# A nanobody against heptaprenyl pyrophosphate synthase subunit A

An arginine flanked by glutamates and hydrophobic side chains marks a largely helical site on *Macrococcus* heptaprenyl pyrophosphate synthase subunit A. The binder is a nanobody that reaches it with all three CDR loops. Every structure and binding outcome here comes from computation rather than measurement.

Target sequence: MSFYERFLNDIDQLKKRYPFFEMIQVNQDILAQTKLLDLDDQTKCAILAIDTSMRMQDMVDDSNKDRYVLSTDLLSALFYRYLASPFQQTQYQVLTECVARQNELKQLYSQSNDPVVKEKIDNIFVTPFMA

Starting nanobody: QVQLQESGGGLVQAGGSLRLSCAASGRAFSLLDMGWFRQAPGKEREFVATVLSLDGSIVYADFVKGRFTLSRDNAKNMVYLQMNSLKPEDTAVYYCGASYGYTLRVTVSSYDYWGQGTQVTVSS

Folding the sequences together gives this model.
């Protein structure tokens, strides 16, 4: 079973347990890059969960707020669950810092429109692990 | 957009010292990985030393062997390279490089912003 099949199975369990849960399509560029990383499957699943959660947080508006806020909370909880089983200190530290850094870069991007910053935002969760 | 300006290069005798400075302009200086790279005539640009924004750690190329010390002053938006025990093979143009991303591996290709360079010449 590939890490992506594992991830989708876990998403199906969230959908069964929480009828309000919804998720956008996994970003296909991030999926492709994640496949190439020299990481274990649980860390790869963690990347997909948090990348998707953070992209959905950017899409929150008055029409979807109740569903998206709860759904992104569930994806974030899944992210931490992947990082805990088994706990790997380096992966945990890097990926949790990536969340904070992405938010800082989004604020910078809103002020600067620098396309280099946009690229860093889009790839924040895979870049630290690339050769 | 980040702009970088190097200073402090010059001519020095072997065994001597120089202190290079890099002034950064732009936003969110604390989010930048910043470092020094060098290029000798006819050679490719190579990594010397960098400070990572992730945790403030400093990475040195193997050839440095404790001769160079990198430091960072966030209040002044400055990065410094103290170069001691200089050798003729250290002769190169030294470039300041920066990136808003961070990585566990430092390569020339991972840096997005570059200064104009400062010449360091070490005579025997």
């Amino acid at each position: 079973m590939s890490f992506y099949e594992r991830f989708l199975n876990d998403i199906d369990q969230l959908k069964k347990r929480y009828p309000f849960f919804e998720m956008i399509q996994v970003n296909q560029d991030i999926l492709a890059q994640t496949k190439l990383l020299d990481l274990d499957d649980q860390t790869k699943c963690a990347i997909l969960a948090i990348d998707t959660s953070m992209r959905m947080q950017d899409m929150v508006d008055d029409s979807n707020k109740d569903r998206y806020v709860l759904s992104t909370d569930l994806l974030s909880a899944l992210f931490y669950r992947y990082l805990a089983s088994p706990f790997q200190q380096t992966q945990y530290q890097v990926l949790t810092e990536c969340v904070a850094r992405q938010n800082e870069l989004k604020q910078l991007y809103s002020q600067s429109n620098d396309p280099v910053v946009k690229e860093k935002i889009d790839n924040i969760f895979v870049t630290p692990f690339m050769a | 957009q980040v702009q970088l300006q190097e200073s402090g290069g010059g001519l020095v005798q072997a065994g001597g010292s120089l202190r290079l400075s890099c002034a950064a302009s732009g936003r969110a200086f604390s989010l930048l990985d910043m470092g020094w790279f060098r290029q000798a005539p006819g050679k490719e640009r190579e990594f010397v030393a960098t400070v990572l924004s992730l945790d403030g750690s400093i990475v040195y190329a193997d050839f440095v062997k404790g001769r160079f010390t990198l430091s960072r002053d966030n209040a002044k938006n400055m990065v410094y390279l103290q170069m001691n025990s200089l050798k003729p093979e250290d002769t190169a143009v030294y470039y300041c490089g920066a990136s808003y991303g961070y990585t566990l591996r430092v390569t020339v290709s991972s840096y997005d912003y570059w200064g104009q360079g400062t010449q360091v010449t070490v005579s025997s």

Residues are numbered sequentially along each chain, without an antibody numbering scheme. Each mutant is built on and compared with the template, the best design so far.

## CDR2 beside the target's Glu97

Valine in place of Leu54 is likely to benefit binding relative to the starting template. Both side chains rest against the target's Glu97, so the contacts do not explain the gain. Val54 is carried forward.

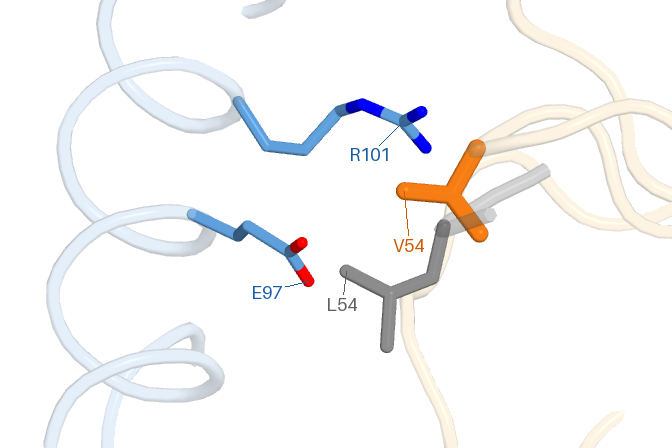
Valine in place of Leu54 near the target's Glu97 and Arg101, with the old side chain gray, the new one orange and target residues blue. Throughout, dashed lines are the polar contacts of just the one model drawn; a bond that most other predictions lack is treated as absent in the text.

## CDR3 across the helices

The mutant with asparagine in place of Tyr102 and glutamate in place of Asp112 is predicted to bind more weakly than the template. In the template, Tyr102 covers the target's Val94, Cys98 and Pro128, while Asp112 forms a salt bridge with its Lys120. The mutant cannot be placed reliably, so its contacts are unknown. It is dropped.

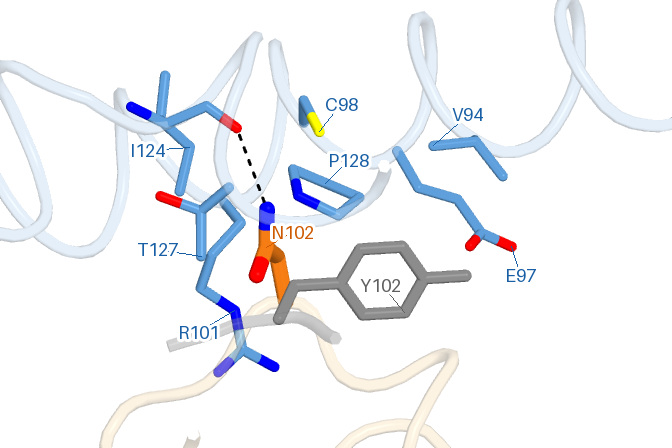
Asparagine in place of Tyr102, near the target's Val94, Cys98 and Pro128.

With valine in place of Gly101 and aspartate in place of Ser110, predicted binding falls sharply. Both original residues only graze the target's Lys120. An acid near a lysine looks attractive, but no dependable pose emerges and neither mutation can be blamed alone. The template stands.

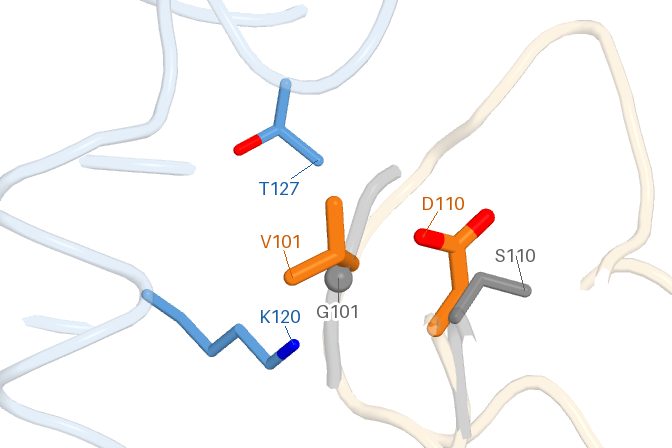
Valine in place of Gly101 and aspartate in place of Ser110, with the target's Lys120 and Thr127.

Leucine in place of both Tyr100 and Tyr102 is likely detrimental to binding. The template's Tyr100 lies against the target's Leu105, Leu108 and Val117. Leucine stays hydrophobic but may lack the ring's reach, though the pose is too uncertain to tell. Both tyrosines stay.

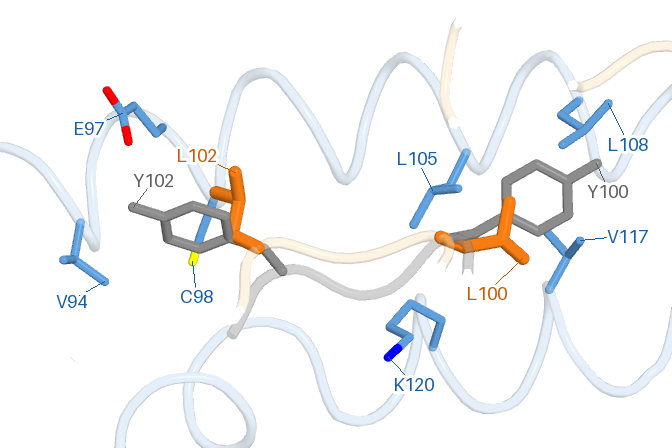
Leucines in place of Tyr100 and Tyr102, with the target's Val94, Cys98, Leu105, Leu108 and Val117.

A mutant with leucine in place of Tyr100 and tryptophan in place of Gly101 is expected to bind far more weakly, and is discarded. It gives up the same ring and adds a large one where there was no side chain. Crowding is plausible, but again there is no trustworthy pose.

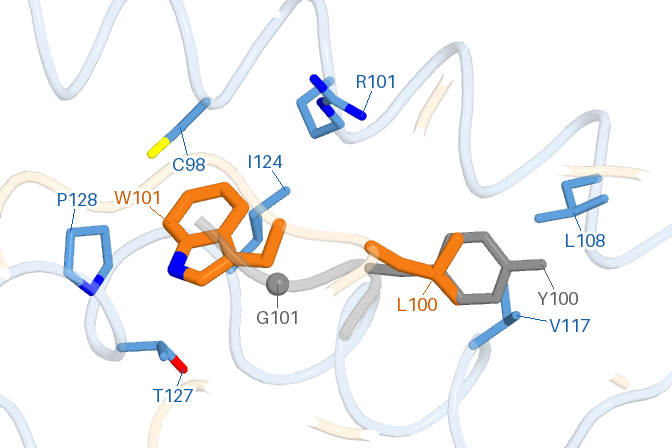
Leucine in place of Tyr100 and tryptophan in place of Gly101, near the target's Arg101, Leu108, Val117 and Pro128.

## The CDR1 edge and its neighboring loops

With glutamine in place of Arg27 and threonine in place of Ser99, predicted binding rises. In CDR1, Gln27 keeps the arginine's contact with the target's Leu108 but loses Gln111. In CDR3, Thr99 brushes the target's Lys120 as serine did. These contacts offer no clear reason for the gain. Both mutations enter the template.

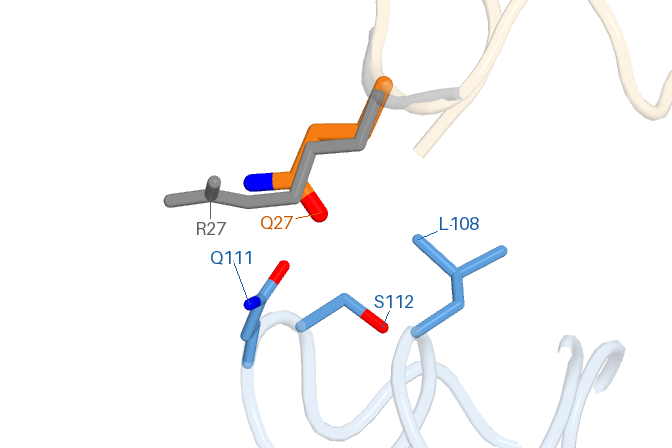
Glutamine in place of Arg27, beside the target's Leu108, Gln111 and Ser112.

Aspartate in place of Tyr102, with leucine in place of Asp112, is likely very detrimental to binding. The pair puts an acid where the ring touched the target's Glu97 and nonpolar residues, and removes the salt bridge partner of the target's Lys120. Either could hurt, but the pose is unresolved. Neither is kept.

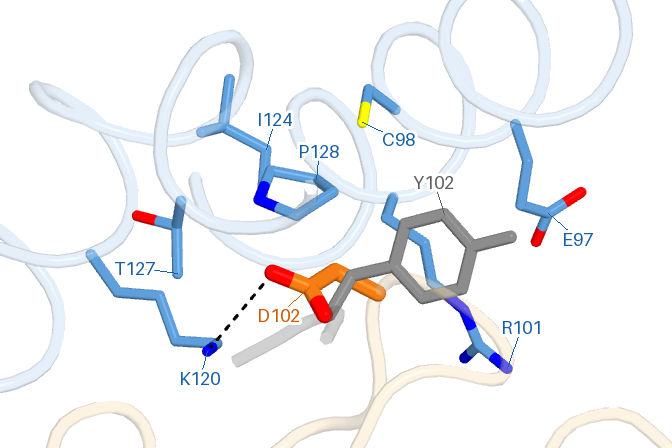
Aspartate in place of Tyr102, near the target's Glu97, Cys98 and Pro128.

The mutant with arginine in place of Gln27 and leucine in place of Val54 is expected to bind less well than the template. The restored residues still touch the target's Leu108 and Glu97, respectively. Thr99 alone therefore does not match the template, which keeps Gln27 and Val54.

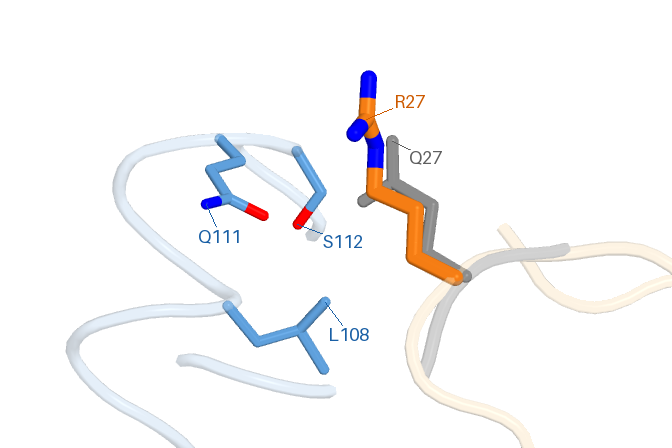
Arginine in place of Gln27, beside the target's Leu108, Gln111 and Ser112.

## CDR3 along the target's C-terminal end

With phenylalanine in place of Leu104, predicted binding goes down. Leucine nestles among the target's Val94, Pro128 and Phe129, whereas the ring retains only Val94, suggesting a poorer shape match. The binder's Tyr100 gains a backbone hydrogen bond to the target's Arg101, but Val54 leaves the target's Glu97. Leu104 stays.

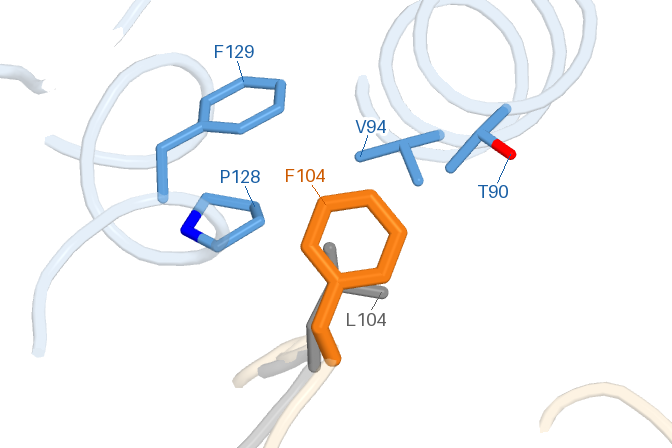
Phenylalanine in place of Leu104, among the target's Val94, Pro128 and Phe129.

Valine in place of Gly101, with glycine in place of Tyr102, is likely to benefit binding greatly. Val101 lies against the target's Lys120, Ile124, Thr127 and Pro128 and makes a backbone hydrogen bond to that lysine, while Gly102 only skims Thr127 and Pro128. The binder's Thr99 and Tyr100 gain hydrogen bonds to the target's Lys120 and Arg101, respectively. Thr103 reaches the target's Met130, although Leu104 loses its packing against Pro128.

Val101 fared badly alongside Tyr102 and Asp110, so flexible glycine may let the loop settle and seat the valine. Neither mutation is tested alone, and both join the template.

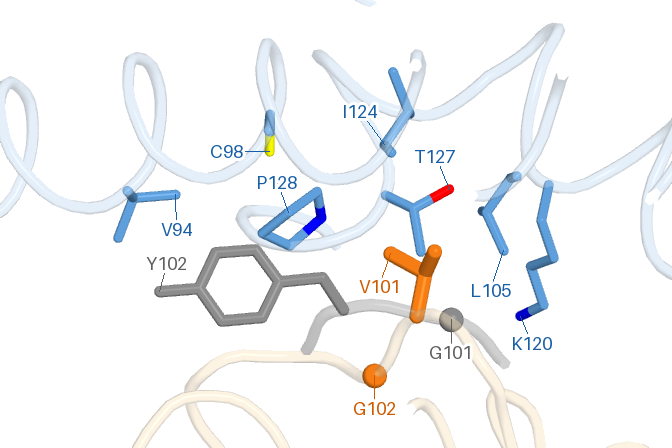
Valine in place of Gly101 and glycine in place of Tyr102, with the target's Lys120, Ile124, Thr127 and Pro128.

The mutant with tryptophan in place of Leu104 is predicted to bind more weakly, and is set aside. The backbone hydrogen bond with the target's Pro128 survives, but the contacts with Val94 and Phe129 go. Like phenylalanine, tryptophan seems too bulky here.

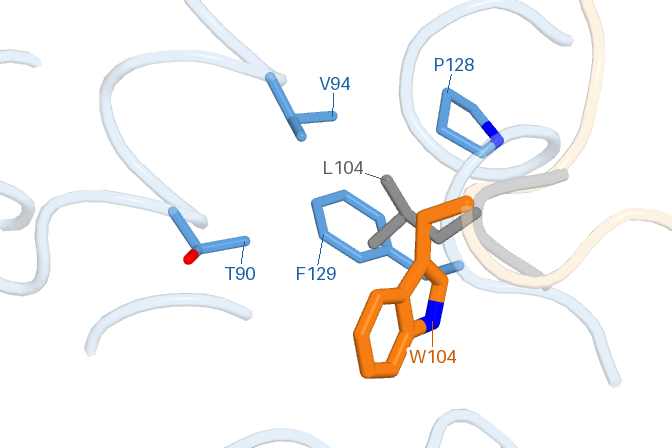
Tryptophan in place of Leu104, near the target's Val94, Pro128 and Phe129.

## Around the target's Arg101 and Lys120

With methionine in place of Ser53 and leucine in place of Gly102, predicted binding declines. In CDR2, Met53 trades serine's hydrogen bond to the target's Arg101 for packing against it and Glu97, while Leu102 hardly reaches Pro128. The binder's Asp33 gains a salt bridge to that arginine, and Thr103 and Leu104 find the target's Thr127 and Thr90. However, Thr99 and Val101 lose their hydrogen bonds to the target's Lys120, and Thr103 leaves Met130. These losses apparently outweigh the gains, and the template stands.

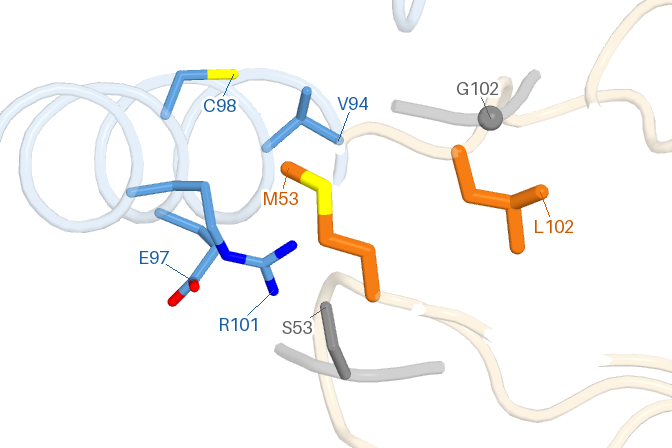
Methionine in place of Ser53 and leucine in place of Gly102, with the old binder laid onto the new pose near the target's Val94, Glu97, Cys98 and Arg101.

Alanine in place of Asp112 is likely very detrimental to binding. It loses the salt bridge to the target's Lys120 and most of the contact with Val116. The binder's Tyr100 also loses its backbone hydrogen bond to the target's Arg101, and small packing gains by Leu31 and Leu104 do not compensate. The charge pair probably anchors CDR3, and Asp112 stays.

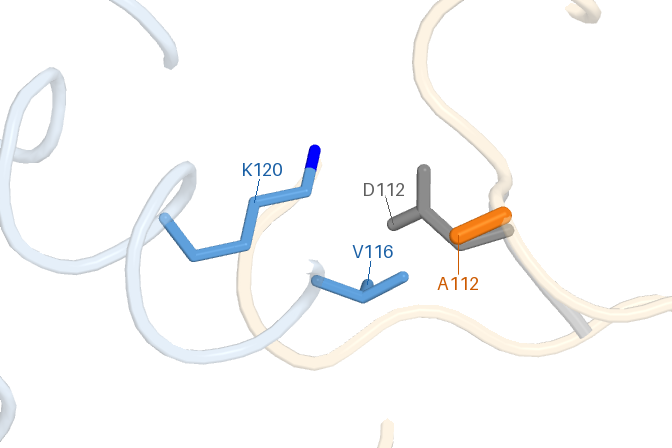
Alanine in place of Asp112, beside the target's Val116 and Lys120.

## The backbone pairing at the target's Pro128

The mutant with proline in place of Leu104 is expected to bind far more weakly, and is dropped. Proline touches the target's Pro128 but, lacking an amide hydrogen, does not keep the backbone hydrogen bond. Contacts with the target's Val94, Phe129 and Met130 disappear, as do the bonds from Thr99 and Val101 to its Lys120.

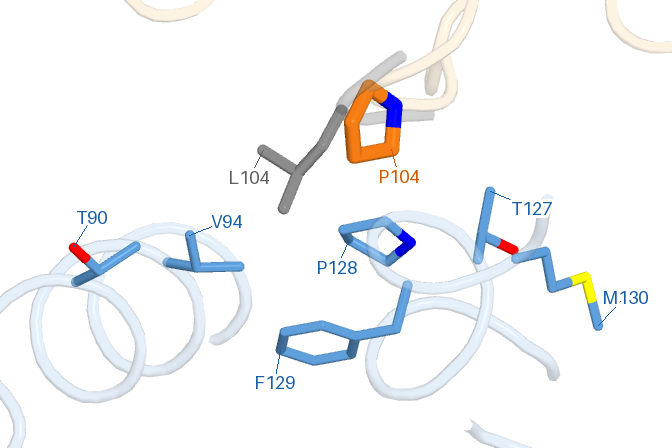
Proline in place of Leu104, near the target's Val94, Pro128, Phe129 and Met130.

With alanine in place of Leu104, predicted binding drops steeply. Its backbone bonds to the target's Pro128 and now Met130 too, but a methyl group cannot reach Val94 or Phe129. Backbone pairing apparently cannot replace that hydrophobic contact, and Leu104 remains.

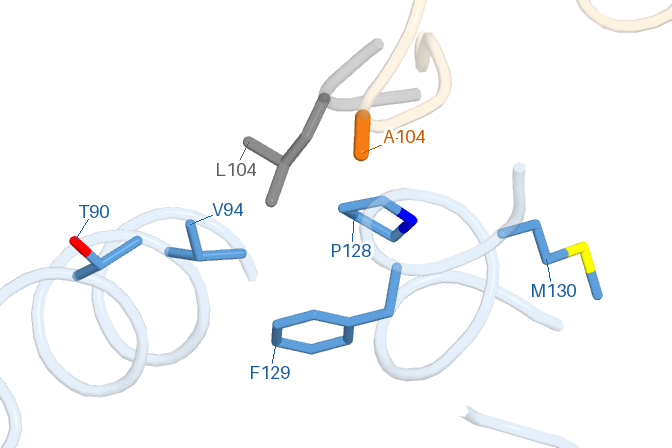
Alanine in place of Leu104, near the target's Val94, Pro128, Phe129 and Met130.

## What the target wants

The best design carries Gln27, Val54, Thr99, Val101 and Gly102. It is predicted to bind far better than the start, with a confidently modelled interface.

Final nanobody: QVQLQESGGGLVQAGGSLRLSCAASGQAFSLLDMGWFRQAPGKEREFVATVLSVDGSIVYADFVKGRFTLSRDNAKNMVYLQMNSLKPEDTAVYYCGATYVGTLRVTVSSYDYWGQGTQVTVSS

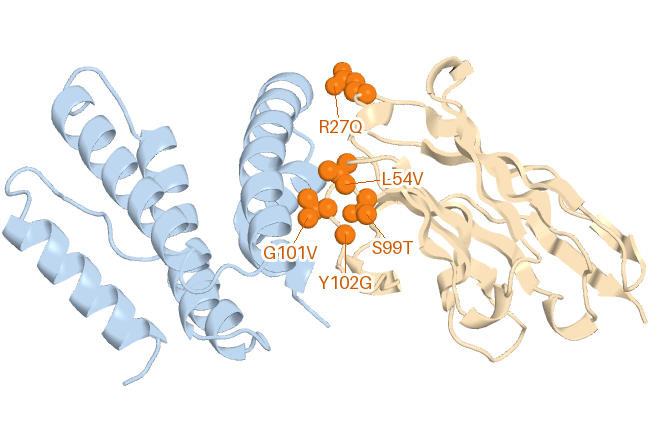
The final complex, with the target pale blue, the binder pale orange and side chains that differ from the start as orange spheres.

The predictions favor a CDR3 that surrounds the target's Lys120, with an acid at binder position 112 and hydrogen bonds from Thr99 and the backbones of Val101 and Ser110. They favor compact, branched Val101 paired with Gly102, and leucine at 104 to meet the target's Val94 and Phe129 while bonding to Pro128.

With less direct evidence, they support keeping the binder's Tyr100 on the target's Leu105, Leu108 and Val117, and small, polar Ser53 at its Arg101. Valine is preferred to leucine at binder position 54, while Gln27 and Thr99 help as a pair.

The changes to avoid are removing the acid at 112 and putting an aromatic residue, alanine or proline at 104. Combinations that replace Tyr100 with leucine, or put leucine, asparagine or aspartate at 102, are also disfavored.